# Editing a minibinder against a Bacillus TIM barrel protein

The target is a xylose isomerase-like TIM barrel domain-containing protein from Bacillus sp. UMB0893, possibly just one domain of it.

Target sequence: MYGLFTAQNQNWFEDIVRPLNLPLAYDISHAFISFKGDNRLLLEQIEKLDSYIQYFHVVDSKGQQHDGLQLGTGKINWEPILPFLMNRPYIYEINLKDITAAVEMYESHLYLLHLSKHTYF

Starting binder, 93 residues: MKLVKEIPIEDGILRIYQYDGDVDDFEDEEVKEKAKELIDFGKELIDDDEDVDFYIALIYEGDNIISMGLFFSNGNKIIPFIVLNVIIRFENN

Co-folded model of the target and the binder:
């Protein structure tokens, strides 16, 4: 699996990814930050890369730095992204000290589950 | 598989199982297939020489499993990386 891609790597798509049909890991929060918090540009890139993305890394951000926020507490608009997440694996970017703290990671997952129950797919 | 944690949540229950080499303790064939898929995915992400424990987490809503995830740990002191693959499945009761 190839590493994370951001908007600052725009030349890589036309020169490397598309010609070689490379599988990608897409980090949503880093892409959001590279777009300076622009949700429209984020969604457009996900749509462009959809067939190349094997899995996502998910964590929320306010758009300026890697904040490591629970989903729903930053500025990423997760609702239009959901259809892309629900058909492939994704990884929450949360460091836990042990398995007994797994509930903290599940706060973000419960946010996505709640959002998906109110969004038809 | 060995159940290591059971946590009530708002509309269901979270159950965390430690992976011991197979998933055959699960009765449902689709659950077993998805669990194997998650374990294989997790193994692709870590180095062969990493000494890690895998855990499978299930969220139940009644008798339905609505989410499955994978965690891994390299011991009690540090969890350097958590991998979670979420599968949302609604079963008709």
């Amino acid at each position: 699996m190839y590493g994370l891609f951001t908007a600052q790597n725009q030349n890589w798509f036309e020169d490397i990814v598309r010609p070689l049909n490379l599988p990608l890991a897409y980090d949503i929060s880093h892409a959001f930050i590279s777009f300076k918090g622009d949700n429209r540009l984020l969604l457009e890139q996900i749509e462009k890369l959809d067939s190349y993305i094997q899995y996502f890394h998910v964590v929320d951000s306010k758009g300026q730095q890697h904040d490591g926020l629970q989903l729903g507490t930053g500025k990423i608009n997760w609702e239009p992204i959901l259809p892309f997440l629900m058909n492939r694996p994704y990884i929450y970017e949360i460091n836990l000290k042990d398995i007994t703290a797994a509930v903290e990671m599940y706060e973000s997952h419960l946010y996505l589950l709640h959002l998906s129950k109110h969004t038809y797919f | 598989m060995k159940l290591v944690k059971e946590i009530p949540i708002e509309d269901g229950i979270l159950r965390i199982y430690q992976y011991d080499g197979d998933v055959d303790d699960f009765e449902d064939e689709e659950v077993k297939e998805k669990a194997k898929e998650l374990i294989d995915f997790g193994k692709e992400l870590i180095d062969d020489d990493e000494d890690v424990d895998f855990y499978i987490a299930l969220i139940y809503e009644g008798d339905n499993i609505i989410s499955m995830g994978l965690f891994f740990s390299n011991g009690n002191k540090i969890i350097p990386f958590i991998v979670l693959n979420v599968i949302i499945r609604f079963e008709n009761n």

The starting site includes target Y55, P89, I99 and a helical surface running from A102 to K117. The binder meets it mainly with strand side chains, while its first helix lays F41 against target Y55 and P89.

Every structure and outcome here comes from computer prediction, not from an assay. Each round edits the baseline, meaning the best binder so far.

## Round 1

Is L70->I + F81->P + N85->K predicted to bind worse than the baseline?

Yes, worse, and no reliable pose emerges. Binder L70 and F81 have no lasting target contact, and loop residue N85 only grazes target Y90. Proline lacks a backbone NH and may disrupt strand 5, though no edit is tested alone.

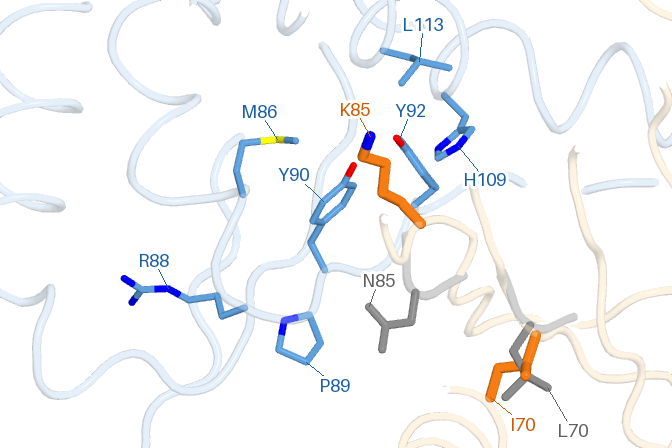
N85->K and L70->I near target M86, Y90 and Y92, with old side chains gray, new ones orange and target residues blue. In every panel, a dashed line is a polar contact in that particular model; some don't hold up in repeat predictions, and the text doesn't count them.

## Round 2

Does I59->L + N85->F + I88->L favour predicted binding or disfavour it?

Neither, it seems, so the baseline stays. In strand 3, leucine rests on target Y106 as isoleucine does. Binder position 85 still only brushes target Y90, and 88 makes no stable contact. Binder F71 loses target Y106 at no evident cost.

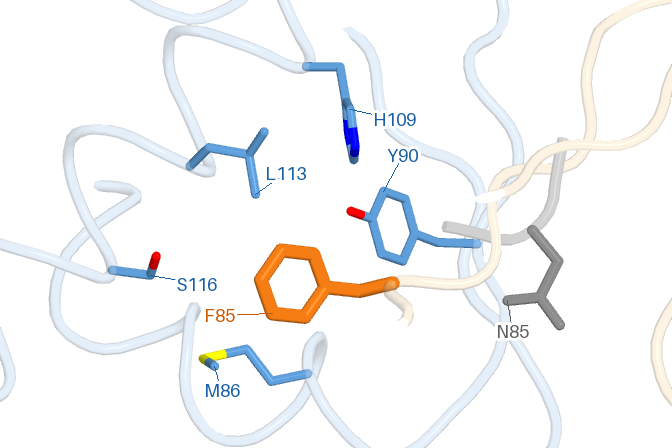
N85->F near target M86 and Y90, with the old binder laid onto the new pose.

## Round 3

Claim: I9->G + S67->A + I88->T is a better predicted binder than the baseline. Agree or disagree?

Disagree; it is predicted to bind worse, with no dependable pose. Glycine removes the strand 1 side chain that covers target L110, and alanine removes the strand 4 hydroxyl that hydrogen-bonds to target H109. Either loss could matter.

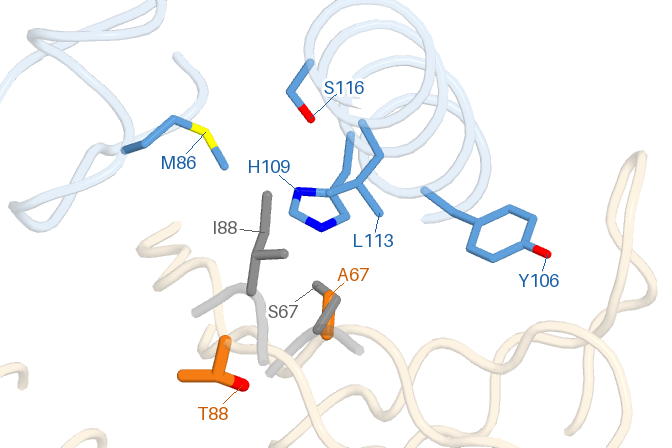
S67->A and I88->T near target M86, H109 and L113.

## Round 4

Would one anticipate G12->F to bind less well than the baseline?

No; better binding is predicted, and this becomes the baseline. Glycine in strand 2 makes no lasting contact, whereas phenylalanine lies against target L110, L113 and H114. Its ring probably buries an exposed, largely hydrophobic patch of helix. Binder E10 also gains a hydrogen bond to target H114, and binder I66 reaches target L113.

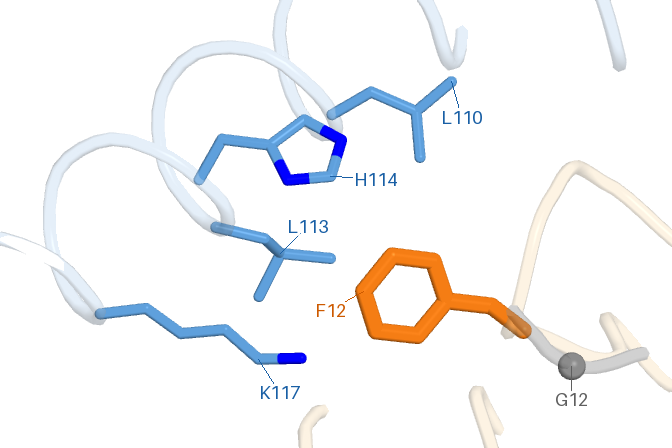
G12->F beside target L110, L113, H114 and K117.

## Round 5

Is E10->N + P80->F + N85->I predicted to bind worse than the baseline?

Yes, far worse, and the binder cannot be placed with confidence. Binder E10 hydrogen-bonds to target H114, while N85 now touches target M86 and hydrogen-bonds to Y90. Isoleucine cannot make that side-chain bond. Binder P80 only skims target I91, Y92, I94 and N95, and its role is unclear.

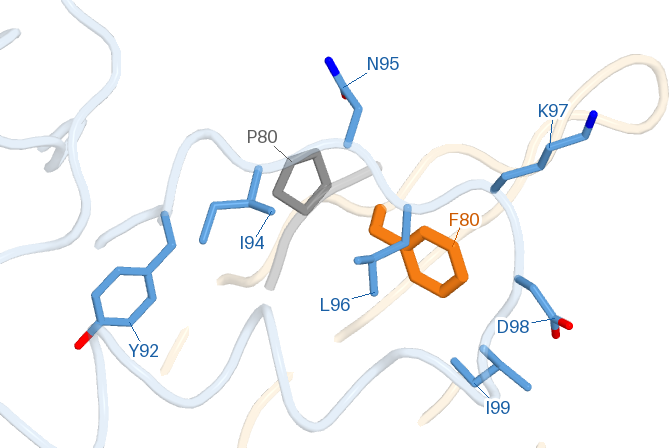
P80->F near target Y92, I94 and N95, with the variant laid onto the earlier design's pose.

## Round 6

Does E61->R + I79->W + P80->K + L84->M favour predicted binding or disfavour it?

It favours it, and all four edits are kept. Three take strand 5 positions from little or no contact to close engagement. Binder W79 forms a backbone hydrogen bond with target I94 and covers L96, D98 and I99. Binder K80 makes a salt bridge with target E93, and binder M84 meets target P89. Removing proline plausibly helps the strand pair with the target.

Binder R61 trades a salt bridge with target K117 for packing against it, despite their like charges, and hydrogen-bonds to the target's F121 backbone. Binder D11 now bridges to K117 instead. No single edit can take the credit.

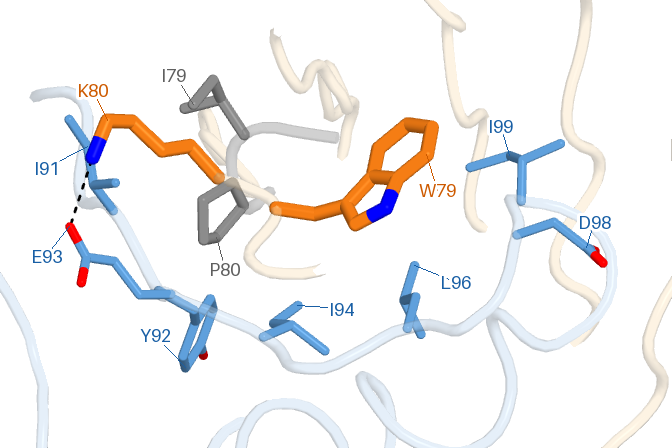
I79->W and P80->K beside target E93, I94, L96 and I99.

## Round 7

Claim: I9->V is a better predicted binder than the baseline. Agree or disagree?

Disagree; it comes out about equal and is not kept. Valine is one carbon smaller but still touches target Y106 and L110, suggesting some latitude in size at this hydrophobic position.

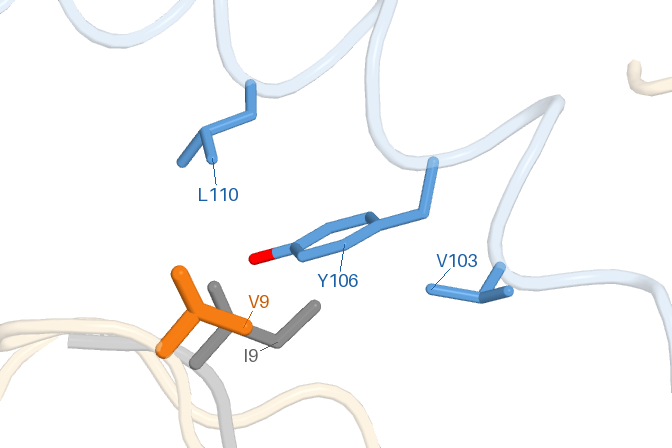
I9->V beside target V103, Y106 and L110.

## Round 8

Would one anticipate S67->A + W79->I + K80->S + V83->D to bind less well than the baseline?

Yes, much weaker binding is predicted, without a trustworthy pose. The edits remove the tryptophan covering target L96 and I99 and the lysine paired with target E93. They also put a charge where binder V83 nestles against target Y90, Y92 and H109, which is probably costly. Binder S67 by now scarcely reaches target H109.

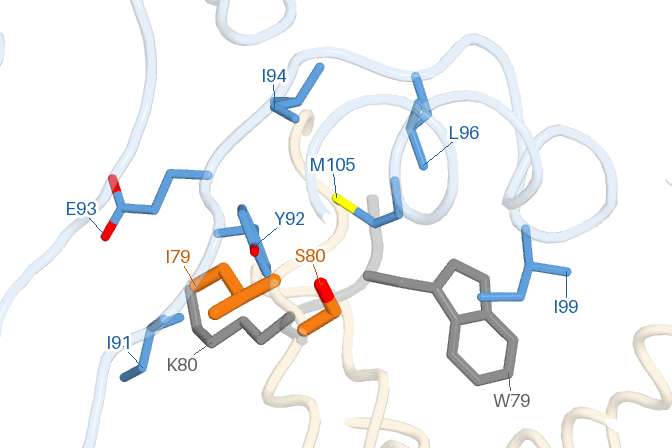
W79->I and K80->S near target E93, I94, L96 and I99.

## Round 9

Is F41->Y + R61->N + V83->D + N85->K predicted to bind worse than the baseline?

Yes, far worse, with no credible pose. Aspartate again replaces valine among the target's aromatic rings, making it a suspect. However, the other edits alter residues touching target Y55, P89, K117 and M86, so the cause remains open.

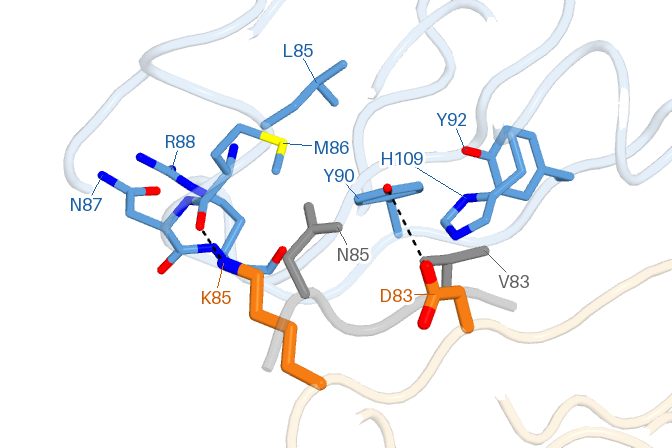
V83->D and N85->K near target M86, Y90, Y92 and H109.

## Round 10

Does I16->R + S67->F + I78->L + K80->E favour predicted binding or disfavour it?

It strongly disfavours it, leaving the pose uncertain. Arginine brings charge to a hydrophobic contact between strand 2 and target I99, while glutamate would be expected to repel target E93. Binder S67 and I78 touch the target only lightly beforehand, and their edits cannot be judged separately.

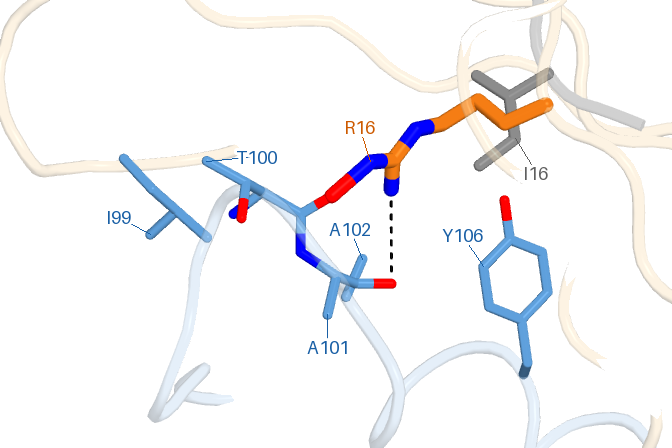
I16->R near target I99, T100 and A102.

## Round 11

Claim: N85->V is a better predicted binder than the baseline. Agree or disagree?

Disagree; it is predicted to bind worse. Asparagine touches target M86 and Y90 and hydrogen-bonds to the latter, whereas valine merely grazes Y90. Binder I16 also loses target I99, and binder W79 its backbone bond to target I94. Asparagine seems useful once this loop is engaged; in round 2, when phenylalanine is tolerated, it is hardly in contact.

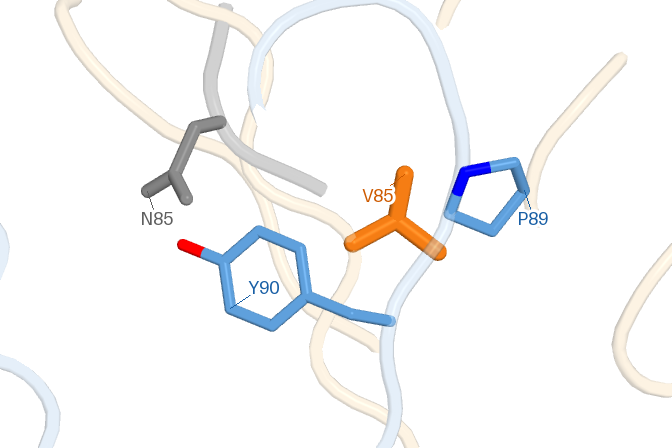
N85->V near target P89 and Y90, with the old binder laid onto the new pose.

## Round 12

Would one anticipate K5->H + I9->L + S67->R to bind less well than the baseline?

No; better binding is predicted, and all three edits join the baseline. Where serine scarcely reaches target H109, binder R67 stretches across target M86, H109 and L113 and hydrogen-bonds to S116. A long chain with a polar tip appears to suit this spot, though the edit is not isolated.

Binder H5 adds a contact with target T100, and L9 keeps target Y106 but leaves L110. Binder N85 shifts its hydrogen bond from target Y90 to the M86 backbone.

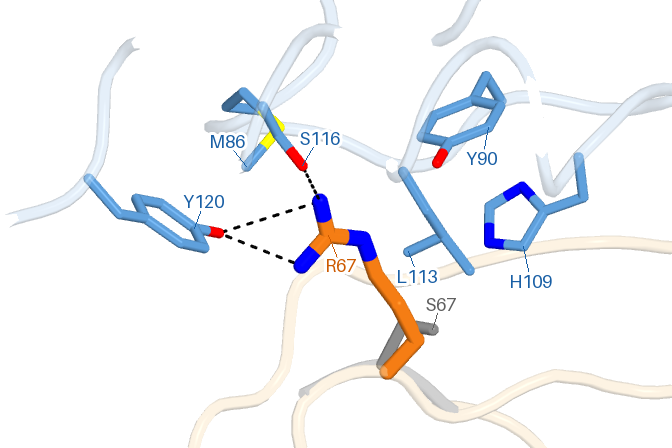
S67->R beside target M86, H109, L113 and S116.

## Round 13

Is F81->I predicted to bind worse than the baseline?

Yes, far worse. Both residues make a backbone hydrogen bond with target Y92 and touch Y92 and M105, so the local contacts do not explain the drop. The flat ring may fill the space better. Elsewhere, binder I7, I16 and L45 lose target A102, I99 and Y55 respectively, hinting at a shifted fit.

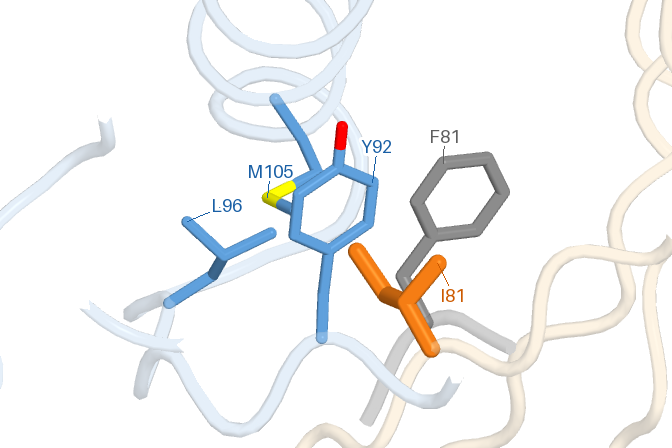
F81->I beside target Y92 and M105, with the old binder laid onto the new pose.

## Round 14

Does F41->W favour predicted binding or disfavour it?

It disfavours it heavily. Tryptophan still meets target Y55 and P89, but its bulk may nudge the binder out of position. Although some new contacts appear, binder R67 loses its hydrogen bond to target S116, and binder F71 loses target I94.

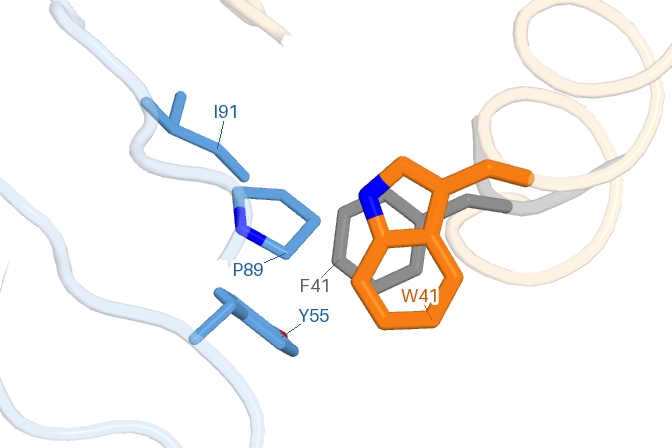
F41->W beside target Y55, P89 and I91.

## Round 15

Claim: I7->F + E10->H + W79->M is a better predicted binder than the baseline. Agree or disagree?

Disagree; it is predicted to bind far worse, and no firm pose results. Phenylalanine may crowd target A102 and V103, where binder I7 sits. The other edits replace the hydrogen-bond partners of target H114 and I94, although methionine could in principle keep the backbone bond to I94.

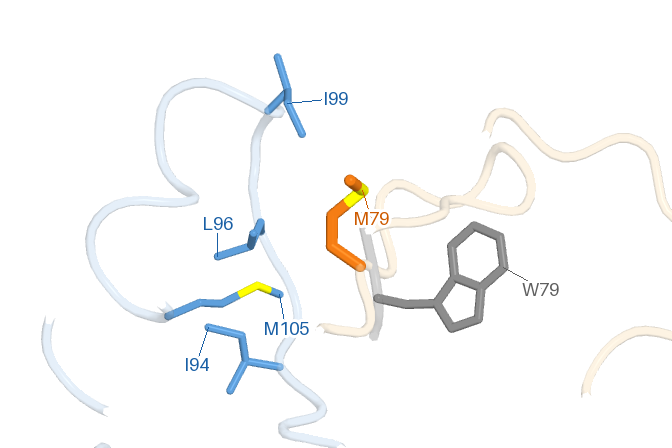
W79->M near target I94, L96 and I99.

## Round 16

Would one anticipate F71->M + W79->N + I87->V to bind less well than the baseline?

Yes, far weaker binding is predicted. Binder M71 keeps target I99 and M105 but loses I94. Binder N79 only brushes target E93, I94 and N95, without the backbone bond, while V87 still touches target Y120. Losing two aromatics may loosen the hold around I94. The salt bridge from binder D11 to target K117 also disappears.

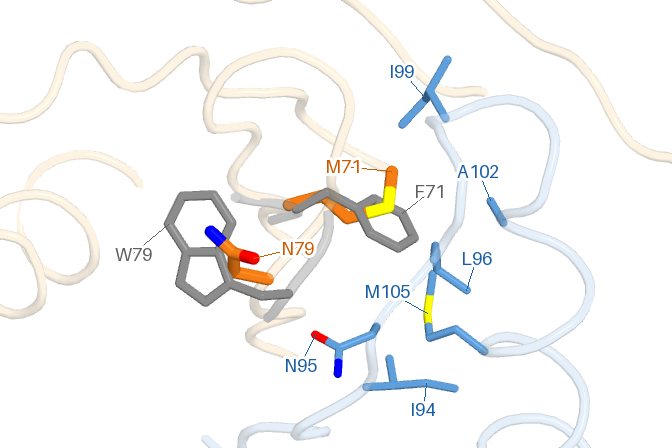
F71->M and W79->N near target I94, I99 and M105.

## Round 17

Is I13->W + R61->Y + F81->M predicted to bind worse than the baseline?

Yes, far worse. Binder position 13 loses a faint contact with target Y106, yet Y61 removes the charge repulsion with target K117 and hydrogen-bonds to it. Binder M81 keeps target Y92 and M105. These contacts explain little, but round 13 makes the missing ring at 81 a plausible cause.

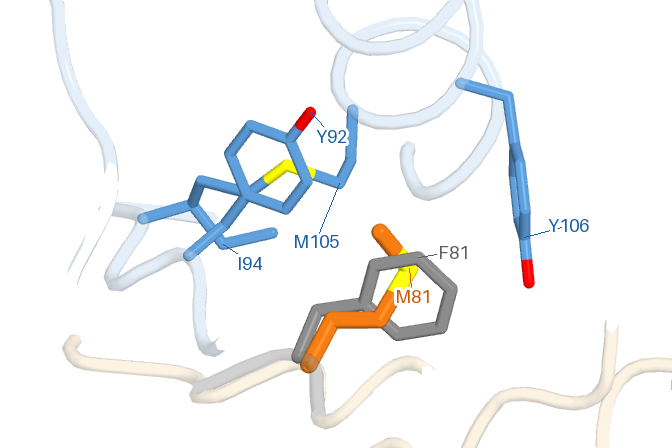
F81->M beside target Y92, I94 and M105.

## Round 18

Does Y55->V + I59->V + W79->V favour predicted binding or disfavour it?

It sharply disfavours it, and no convincing pose remains. All three side chains shrink: binder Y55 against target I99, I59 against target Y106, and W79 beside target I94. Together, the valines may leave too little surface in contact.

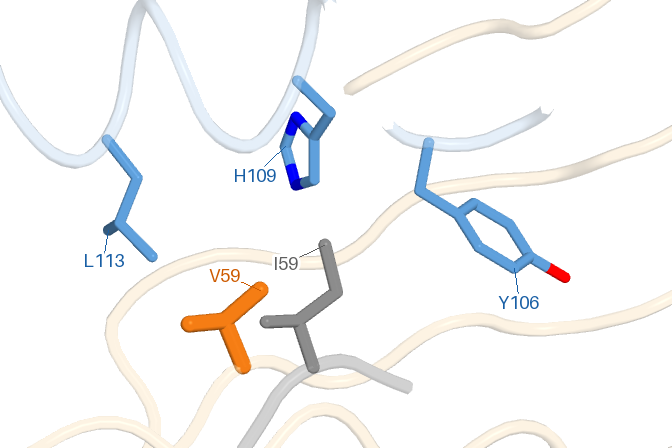
I59->V near target Y106, H109 and L113.

## What the predictions favour

The best design comes from round 12 and is predicted to bind far better than the start, with a confident interface. It carries K5->H + I9->L + G12->F + E61->R + S67->R + I79->W + P80->K + L84->M.

Final binder: MKLVHEIPLEDFILRIYQYDGDVDDFEDEEVKEKAKELIDFGKELIDDDEDVDFYIALIYRGDNIIRMGLFFSNGNKIWKFIVMNVIIRFENN

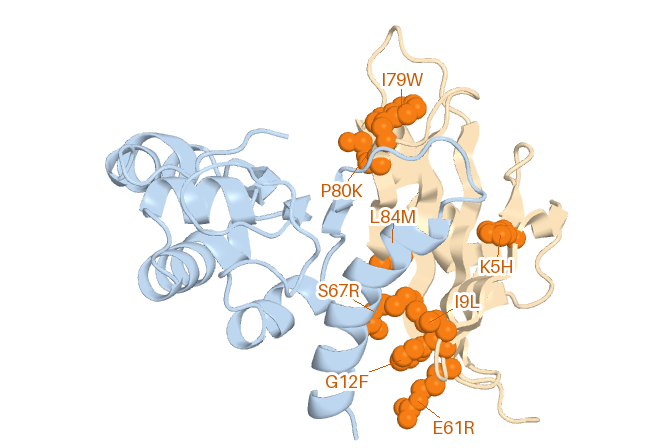
The whole final complex, with the target pale blue, the binder pale orange and side chains that differ from the start as orange spheres.

The predictions favour a binder whose residues 78 to 83 pair backbone to backbone with target L96, I94, Y92 and Y90. Along that stretch they favour tryptophan at 79, lysine at 80 facing target E93, phenylalanine at 81 and a small hydrophobic residue at 83. Of these, only 81 is tested alone.

Against the target's helix, they favour an aromatic at binder 12 over target L110 and L113, aliphatic residues at 7, 9 and 59, and arginine at 67 reaching target S116. Binder I16, Y55 and F71 cover target I99. Around the edge, binder E10, D11 and N85 offer polar partners to target H114, K117 and the M86 backbone.

The clearest things to avoid are enlarging binder F41 to tryptophan, swapping F81 for isoleucine and replacing N85 with valine. Combined edits also caution against charge at 16 or 83, an acid at 80 and a smaller side chain at 79.